# Shaping a helical minibinder against the Doc toxin

The binder covered a patch of the Doc (death on curing) toxin from Luteococcus formed by several helices and the loops beside them. Aromatic and aliphatic side chains shared this surface with acidic and basic ones. The binder was a three-helix miniprotein of 71 residues.

Target sequence: MSIVLDASMALAWCLDGSWDDGIAAVLRETAEDGALVTPLWHLEVCNAFLMAERRGRITRSQATQALAKLDGLPLEQLELDPDPSDLMQLARSHGLTAYDASYVWAASVTGCPLATRDERVRAAAVAEGIALLG

Starting binder: SLERLRELAEAFAEEPDEEAAERIYREFERAIRESGEEVRKEAERYYRRALLLRDFFLSGHELREEEERAR

Computed backbone of the complex, before any changes:
């Protein structure tokens, strides 16, 4: 039983010093049963770590170690791509970026719960009848 | 039992103090020996998961302490 994991959840694990039970629960579920990510997930996460480093939120060593820790998790990249026009329509309907809409789309086509900390992504998931975890 | 082993592995993952974590690990090892060979494969799975989780929990603890010191 897999979950769809967006970048915001991974960032919460690595950059947030205070966790609620939901963040911890998603990490445990991911470590136990794995999680699904989109093809661009790693780029999104890498960019966020670089920005955090440049802003002084984390050190270069912490950013490097954060990526290494995420690489240790049992993540599986989805091999399906959305139709670009369907993705744009989904994004427009909910005021999302294409990246955020891709996670909502992935959860929809897989039937898996979506794990996200982004409020607009969570609202879109609810509107689309997608279960949330976290 | 498997429930006890799972609980010990989770406690190990979340314990920031190294000496306390070591004591929990020794308890986990004893529980495996007491439960017999048939639980070993699942116990090893719990331990591998705990190691992954511990990396994240310890990093979060360090970030929290740094944020508190910066204030």
């Amino acid at each position: 039983m897999s979950i769809v994991l967006d970048a915001s959840m991974a960032l919460a694990w690595c950059l947030d010093g205070s966790w609620d039970d939901g963040i911890a629960a998603v990490l445990r579920e991911t470590a136990e049963d794995g999680a699904l990510v989109t093809p661009l997930w790693h780029l999104e996460v890498c960019n966020a770590f670089l920005m955090a480093e440049r802003r002084g939120r984390i050190t270069r060593s912490q950013a490097t170690q954060a990526l290494a820790k995420l690489d240790g998790l049992p993540l599986e990249q989805l091999e399906l791509d959305p139709d670009p026009s369907d993705l744009m329509q989904l994004a427009r309907s909910h005021g999302l970026t294409a990246y955020d809409a891709s996670y909502v789309w992935a959860a929809s086509v897989t039937g898996c719960p979506l794990a996200t900390r982004d409020e607009r992504v969570r609202a879109a998931a609810v509107a689309e009848g997608i279960a949330l975890l976290g | 039992s498997l429930e006890r082993l799972r609980e010990l592995a989770e406690a190990f993952a979340e314990e920031p103090d190294e000496e306390a974590a070591e004591r929990i690990y020794r308890e986990f090892e004893r529980a495996i020996r007491e439960s017999g060979e048939e639980v070993r494969k699942e116990a090893e799975r719990y331990y591998r998961r705990a190691l992954l989780l511990r990396d994240f929990f310890l990093s979060g603890h360090e970030l929290r302490e740094e944020e508190e010191r910066a204030r």

Every structure and every effect on binding described here came from computation, not from experiment. In each round a script edited the running best, and the variant was compared with it.

## The face of the binder's third helix and the core behind it

Round 1 made R49A in the binder's third helix, and predicted binding was unchanged. Neither the starting design nor the variant could be placed reliably on the target, so there were no contacts to compare. The starting design remained the running best.

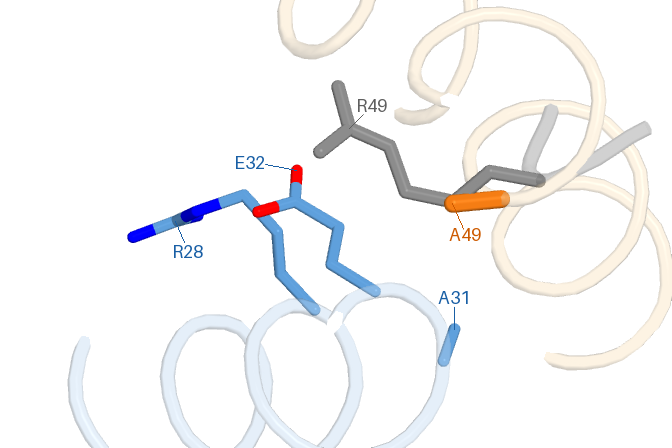
R49A near the target's Arg28, Ala31 and Glu32, with the old side chain in gray, the new one in orange and target residues in blue. Dashes in these pictures mark polar contacts in a single prediction; only those that persist from model to model count as bonds in the text.

Round 2 made D55A, also in the third helix, and the variant scored above the starting design. The binder now settled into a definite position, with Ala55 against the target's Lys69. An aspartate might seem the natural partner for a lysine, and the contacts do not explain the gain. Alanine does favor helices more than aspartate and is easier to shield from water, either of which may have helped. D55A was carried forward.

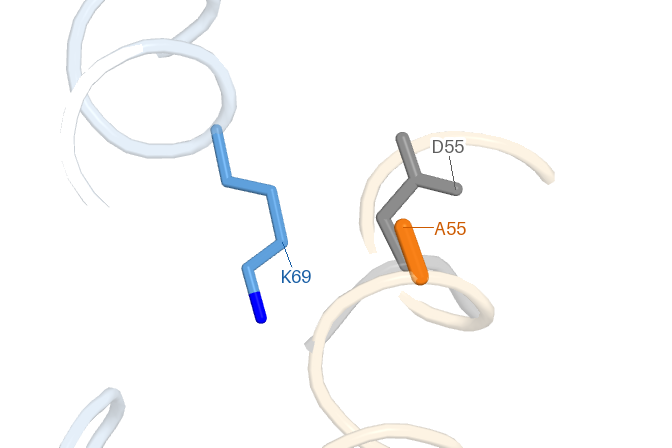
D55A beside the target's Lys69.

Round 3 combined L52D and F56Y, and predicted binding was reduced. The binder's Leu52 had rested on the target's Gly72 and Leu73, while its Phe56 had sat in a pocket lined by Trp13, Cys14, Leu27, Lys69, Leu70 and Leu73. The variant had no dependable placement. Both edits brought polar groups to a largely nonpolar surface, a plausible cause, though their effects could not be separated.

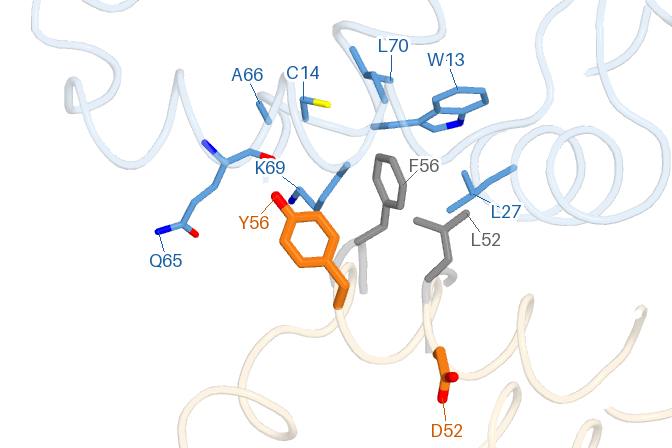
L52D and F56Y laid onto the earlier design's pose, with target residues including Trp13, Cys14, Leu27, Lys69 and Leu70.

Round 4 tried F28Y in the binder's second helix, which was predicted to be deleterious. Phe28 had made no consistent contact with the target, yet with tyrosine there the docking became uncertain. The interface contacts offer no explanation, but the added hydroxyl may have disturbed packing between the binder's own helices.

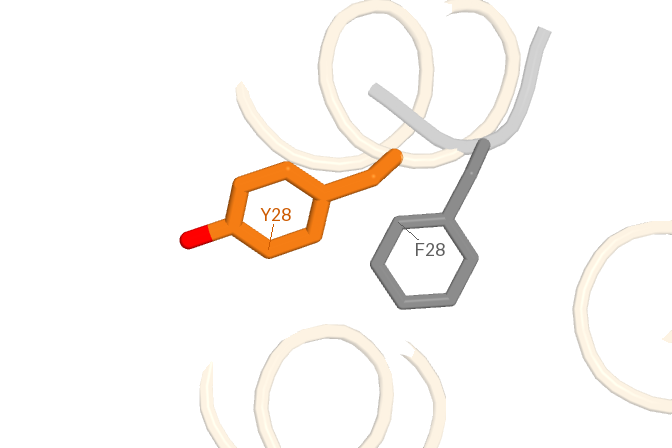
F28Y laid onto the earlier design's pose, with no target residue near enough to be drawn.

Round 5 paired F57I with S59E and scored below the running best. The binder's Phe57 had lain against the target's Trp19, and its Ser59 had formed a hydrogen bond with the target's Lys69. The variant lacked a well-defined binding mode. Isoleucine offers no aromatic face to a tryptophan, and glutamate, though opposite in charge to lysine, is much longer than serine. Either edit could have been responsible.

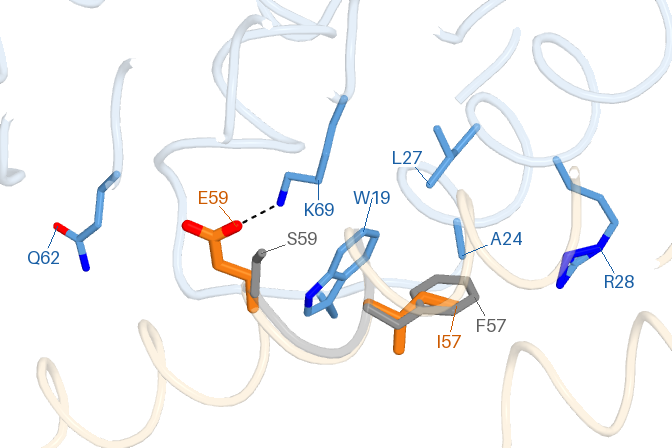
F57I and S59E with target residues including Trp19, Leu27, Gln62 and Lys69.

## The target's Leu27 helix and the adjoining pocket

Round 6 brought R49A together with L53V, and predicted binding was improved. In the binder's third helix, Ala49 lay against the target's Ala31 and Glu32, as the arginine had. Val53 kept the leucine's contacts with the target's Leu27 and Arg28 but no longer reached Ala31.

In the first helix, the binder's Glu10 gained packing and a salt bridge with the target's Arg28, and its Glu14 gained a hydrogen bond to Trp19. Meanwhile the binder's Leu52 and Leu63 lost contact with the target's Leu73 and Leu15, respectively. The smaller side chains may have let the binder reseat with its first helix closer in. Neither edit can take sole credit, since R49A had been tried alone only in a design with no settled position. Both were carried forward.

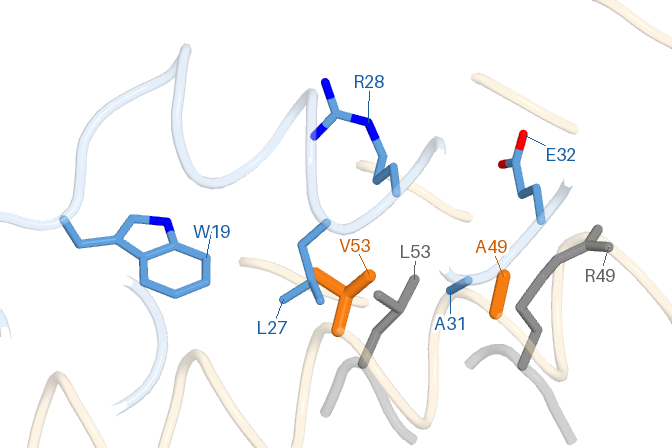
R49A and L53V with the target's Trp19, Leu27, Arg28, Ala31 and Glu32.

Round 7 made R45Y and V53N, and the variant scored far below the running best. The binder's Arg45 had formed a salt bridge with the target's Asp33 and a hydrogen bond to the backbone of Glu32, while Val53 had covered Leu27 and Arg28. No reliable complex emerged after the edits. Tyrosine cannot supply a positive charge, and asparagine is a poor partner for leucine, so both were plausible contributors.

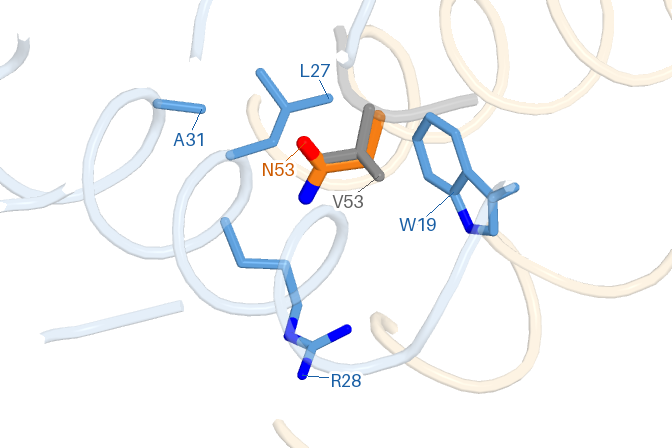
V53N laid onto the earlier design's pose, with the target's Trp19, Leu27, Arg28 and Ala31.

Round 8 made the single edit F56H, and predicted binding was sharply reduced. The binder's Phe56 had been surrounded by the target's Trp13, Cys14, Trp19, Leu27, Lys69, Leu70 and Leu73. With histidine in its place, the binder could no longer be positioned with confidence. The smaller ring carries polar nitrogens that need hydrogen-bond partners, so the pocket probably required a fully nonpolar occupant.

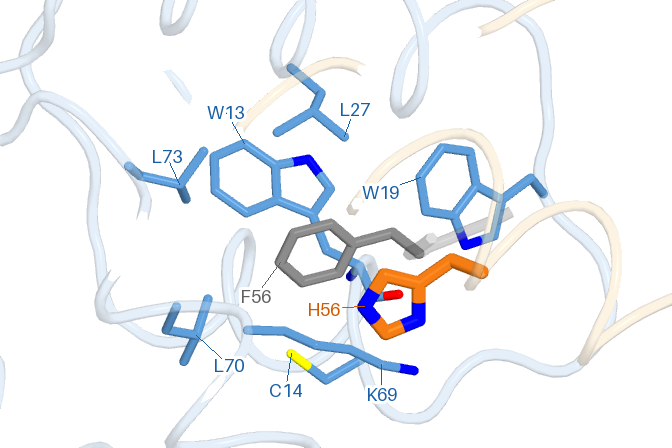
F56H among the target's Trp13, Cys14, Trp19, Leu27, Lys69, Leu70 and Leu73.

## The rim of the interface

Round 9 tried E67N near the end of the binder's third helix and was predicted to be neutral. Neither glutamate nor asparagine kept up a contact with the target, which fits the indifference to losing the charge. The edit was not retained.

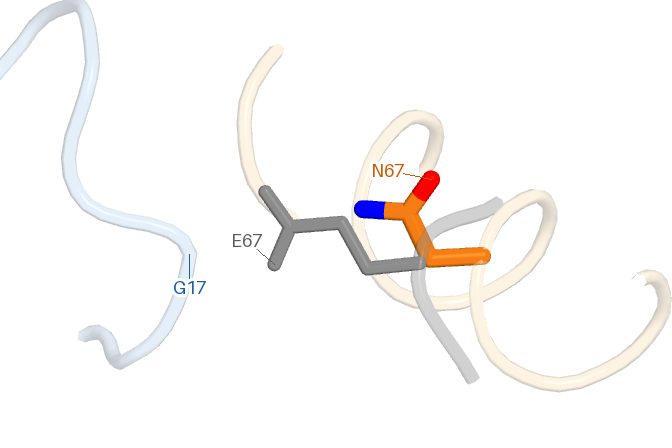
E67N with the target's Gly17.

Round 10 made E66L next door, and the variant scored about level with the running best. The binder's Glu66 had only grazed the target's Gln62, and the leucine found no lasting partner. Added hydrophobicity apparently brought nothing where there was no surface for it to cover, and Glu66 stayed.

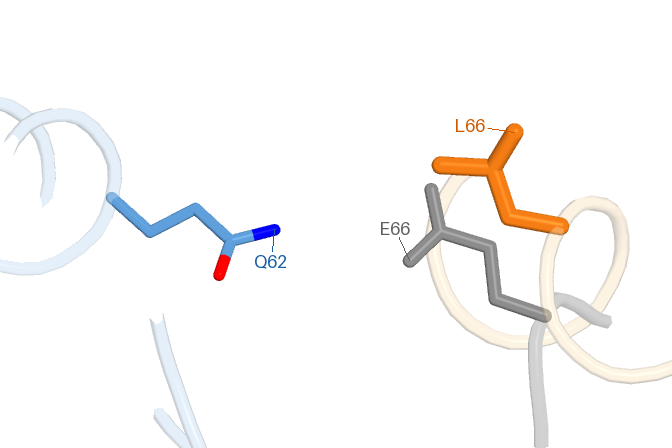
E66L near the target's Gln62.

Round 11 combined Y46R and A55Q, a pair predicted to be deleterious. The binder's Tyr46 had leaned on the target's Glu32, and Arg46 formed a salt bridge with it instead. Gln55 packed against the target's Lys69, which the alanine had by then only brushed.

Those local gains came with losses in the binder's first helix. Arg6 lost its own salt bridge to Glu32, and Glu14 lost its hydrogen bond to Trp19, while also escaping the like charge of the target's Asp21. Arg46 may simply have displaced Arg6 as the partner of Glu32, although the cost could not be assigned to either edit. A new salt bridge is best judged alongside whatever it replaces.

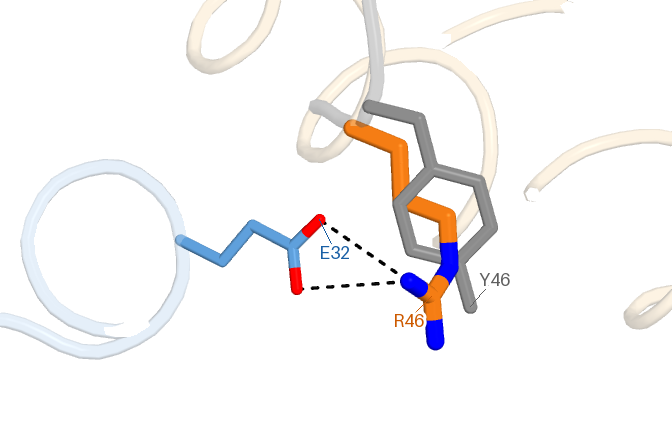
Y46R beside the target's Glu32.

Round 12 made R64K and left predicted binding unchanged. The binder's Arg64 had touched the target's Gly17 and Trp19 and donated a hydrogen bond to the Gly17 backbone. Lysine kept only the packing on Gly17. Elsewhere, the binder's Leu52 regained Leu73, its Phe57 lost Trp19, and its Glu14 moved away from both Trp19 and Asp21. These shifts may have offset one another, and the lost hydrogen bonds appeared dispensable. The running best kept Arg64.

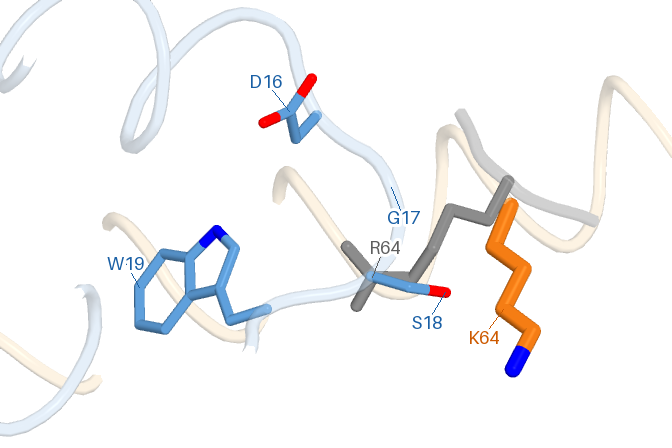
R64K beside the target's Asp16, Gly17, Ser18 and Trp19.

## Around the target's Ala31 and Glu32, and the pocket nearby

Round 13 made E37D and A49R, and the pair was predicted to be strongly deleterious. The binder's Glu37, at the start of the third helix, had no regular target partner, whereas Ala49 had sat against Ala31 and Glu32. The variant had no trustworthy placement. Crowding by arginine was the likelier cause, but E37D was not tested separately. Arg49 had been accommodated earlier alongside Leu53, so its effect may have depended on how the binder was seated.

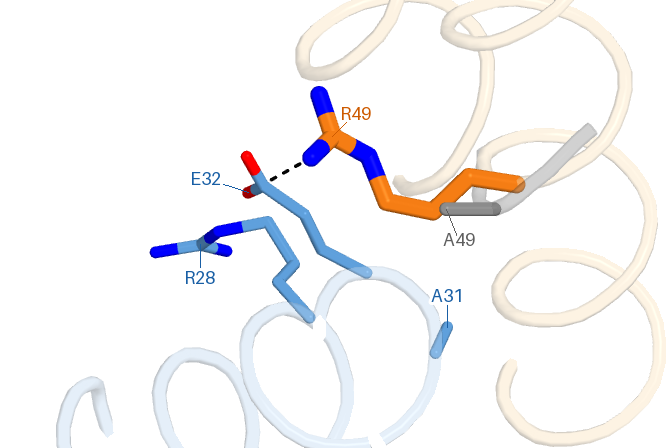
A49R with the target's Arg28, Ala31 and Glu32.

Round 14 made A49Y alone and scored far below the running best. Where the binder's alanine had fitted against the target's Ala31 and Glu32, tyrosine left the docking unresolved. Together with the arginine result, this suggested that the current arrangement had little room at position 49 for a large side chain, charged or aromatic.

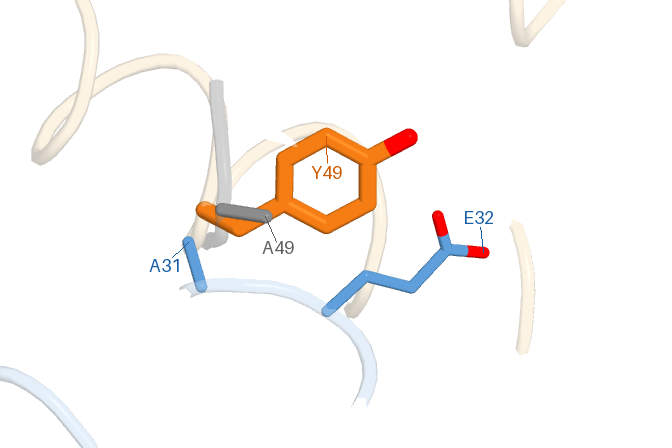
A49Y with the target's Ala31 and Glu32.

Round 15 joined Y46D with F56Y, and predicted binding was greatly reduced. The binder's Tyr46 had packed on the target's Glu32 and its Phe56 had filled the nonpolar pocket, but the variant found no convincing position. Aspartate would put a negative charge beside Glu32, and tyrosine would push a hydroxyl into the pocket. Both variants containing F56Y scored below the running best, though each carried a second edit that could have accounted for the drop.

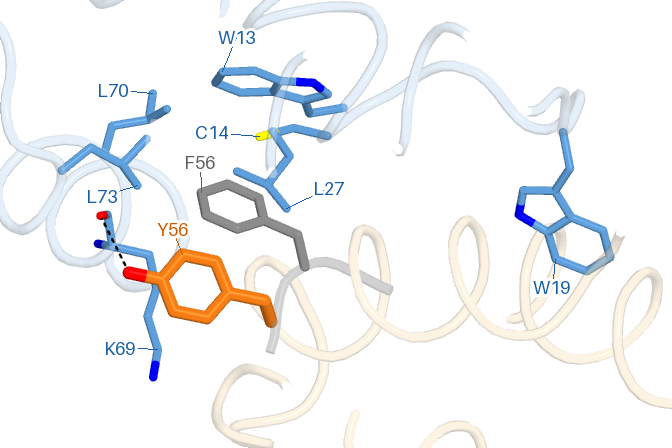
F56Y among the target's Trp13, Cys14, Trp19, Leu27, Lys69, Leu70 and Leu73.

Round 16 tried Y46H, which was predicted to be neutral. The binder's histidine formed a hydrogen bond with the target's Glu32 in place of the tyrosine's packing. The two interactions seemed to be worth about the same at this site, and Tyr46 was kept.

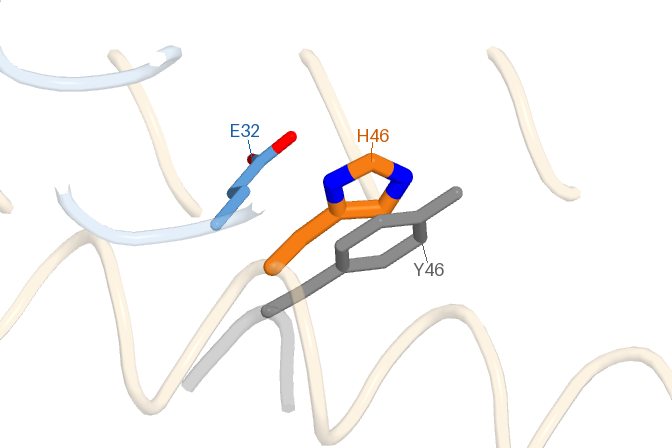
Y46H beside the target's Glu32.

## The target's Arg28 and the Trp19 loop

Round 17 combined E10Q in the first helix with F57Y in the third, and the variant scored above the running best. The binder's Gln10 made only glancing contact with the target's Arg28, giving up the glutamate's salt bridge. Tyr57 lay against the target's Trp19, as phenylalanine had. The binder's Arg6 gained packing on Arg28 and its Leu52 regained Leu73, while Val53 lost Arg28. Its Glu14 lost the hydrogen bond to Trp19 and left the vicinity of Asp21.

The contacts do not clearly explain the gain, and neither edit was isolated. The result did suggest that the Glu10 salt bridge was not essential and that position 57 could accept a hydroxyl on its ring. Both edits were carried forward.

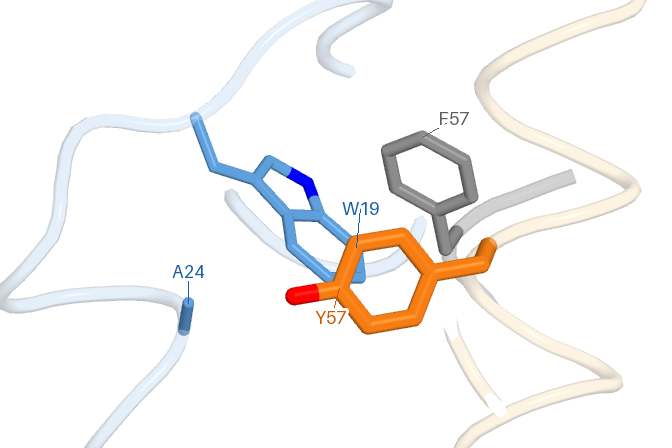
F57Y with the target's Trp19 and Ala24.

Round 18 made G60A in the third helix, and it was predicted to be beneficial. The binder's Gly60 had made only slight contact with the target's Gly17, whereas Ala60 packed against both Gly17 and Trp19. The added methyl group probably filled a small gap against the loop, and alanine also stabilizes a helix better than glycine does. The edit entered the running best.

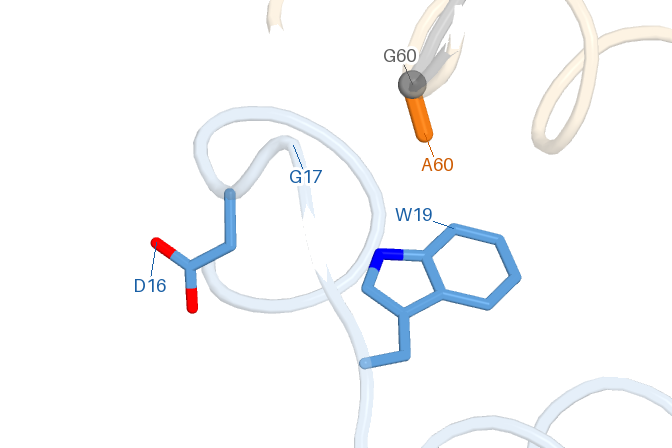
G60A with the target's Asp16, Gly17 and Trp19.

## What this surface wants from a binder

The best design overall carried E10Q, R49A, L53V, D55A, F57Y and G60A. It scored far above the starting design, and its interface was predicted with confidence.

Final binder: SLERLRELAQAFAEEPDEEAAERIYREFERAIRESGEEVRKEAERYYRAALLVRAFYLSAHELREEEERAR

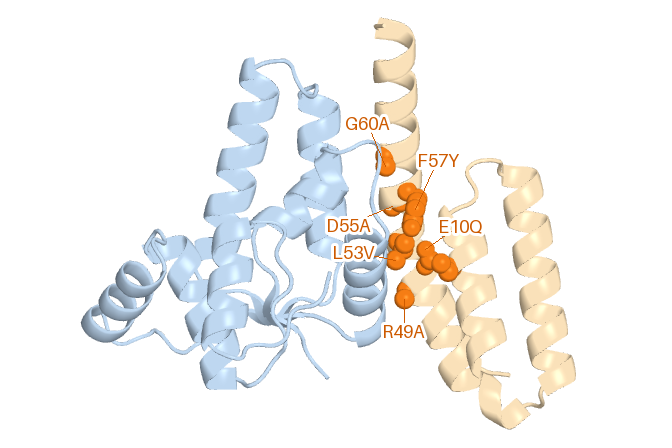
The whole final complex, with the target in pale blue, the binder in pale orange and the side chains that differ from the start as orange spheres.

The predictions favored a helix anchored by phenylalanine at binder position 56, in the pocket formed by the target's Trp13, Cys14, Trp19, Leu27, Lys69, Leu70 and Leu73. Around it, they favored Leu52 against the target's Ala31 and Leu73, Val53 against Leu27, and an aromatic ring at position 57 against Trp19. Alanine suited the close approaches: position 49 against Ala31 and Glu32, position 55 against Lys69, and position 60 against Gly17 and Trp19. The evidence was clearest at positions 49, 55, 56 and 60, where single edits changed the predicted outcome.

Polar contacts framed this center in the final model. The binder's Arg6 paired with the target's Glu29 and Glu32, despite lying near the like-charged Arg28. Its Glu7 paired with Arg28, its Arg45 paired with Asp33, and its Ser59 formed a hydrogen bond with Lys69. These contacts were not tested individually. Position 46 accepted tyrosine or histidine, and the edits tried at 64, 66 and 67 made little predicted difference.

The predictions argued against polar rings in the pocket, bulk at position 49, and tyrosine in place of the binder's Phe28, even away from the interface. More tentatively, because the evidence came from paired edits, they disfavored polar side chains at 52 and 53, charged ones at 46, and the loss of Arg45. Overall, they favored a snug, nonpolar fit at the center over the addition of charged partners.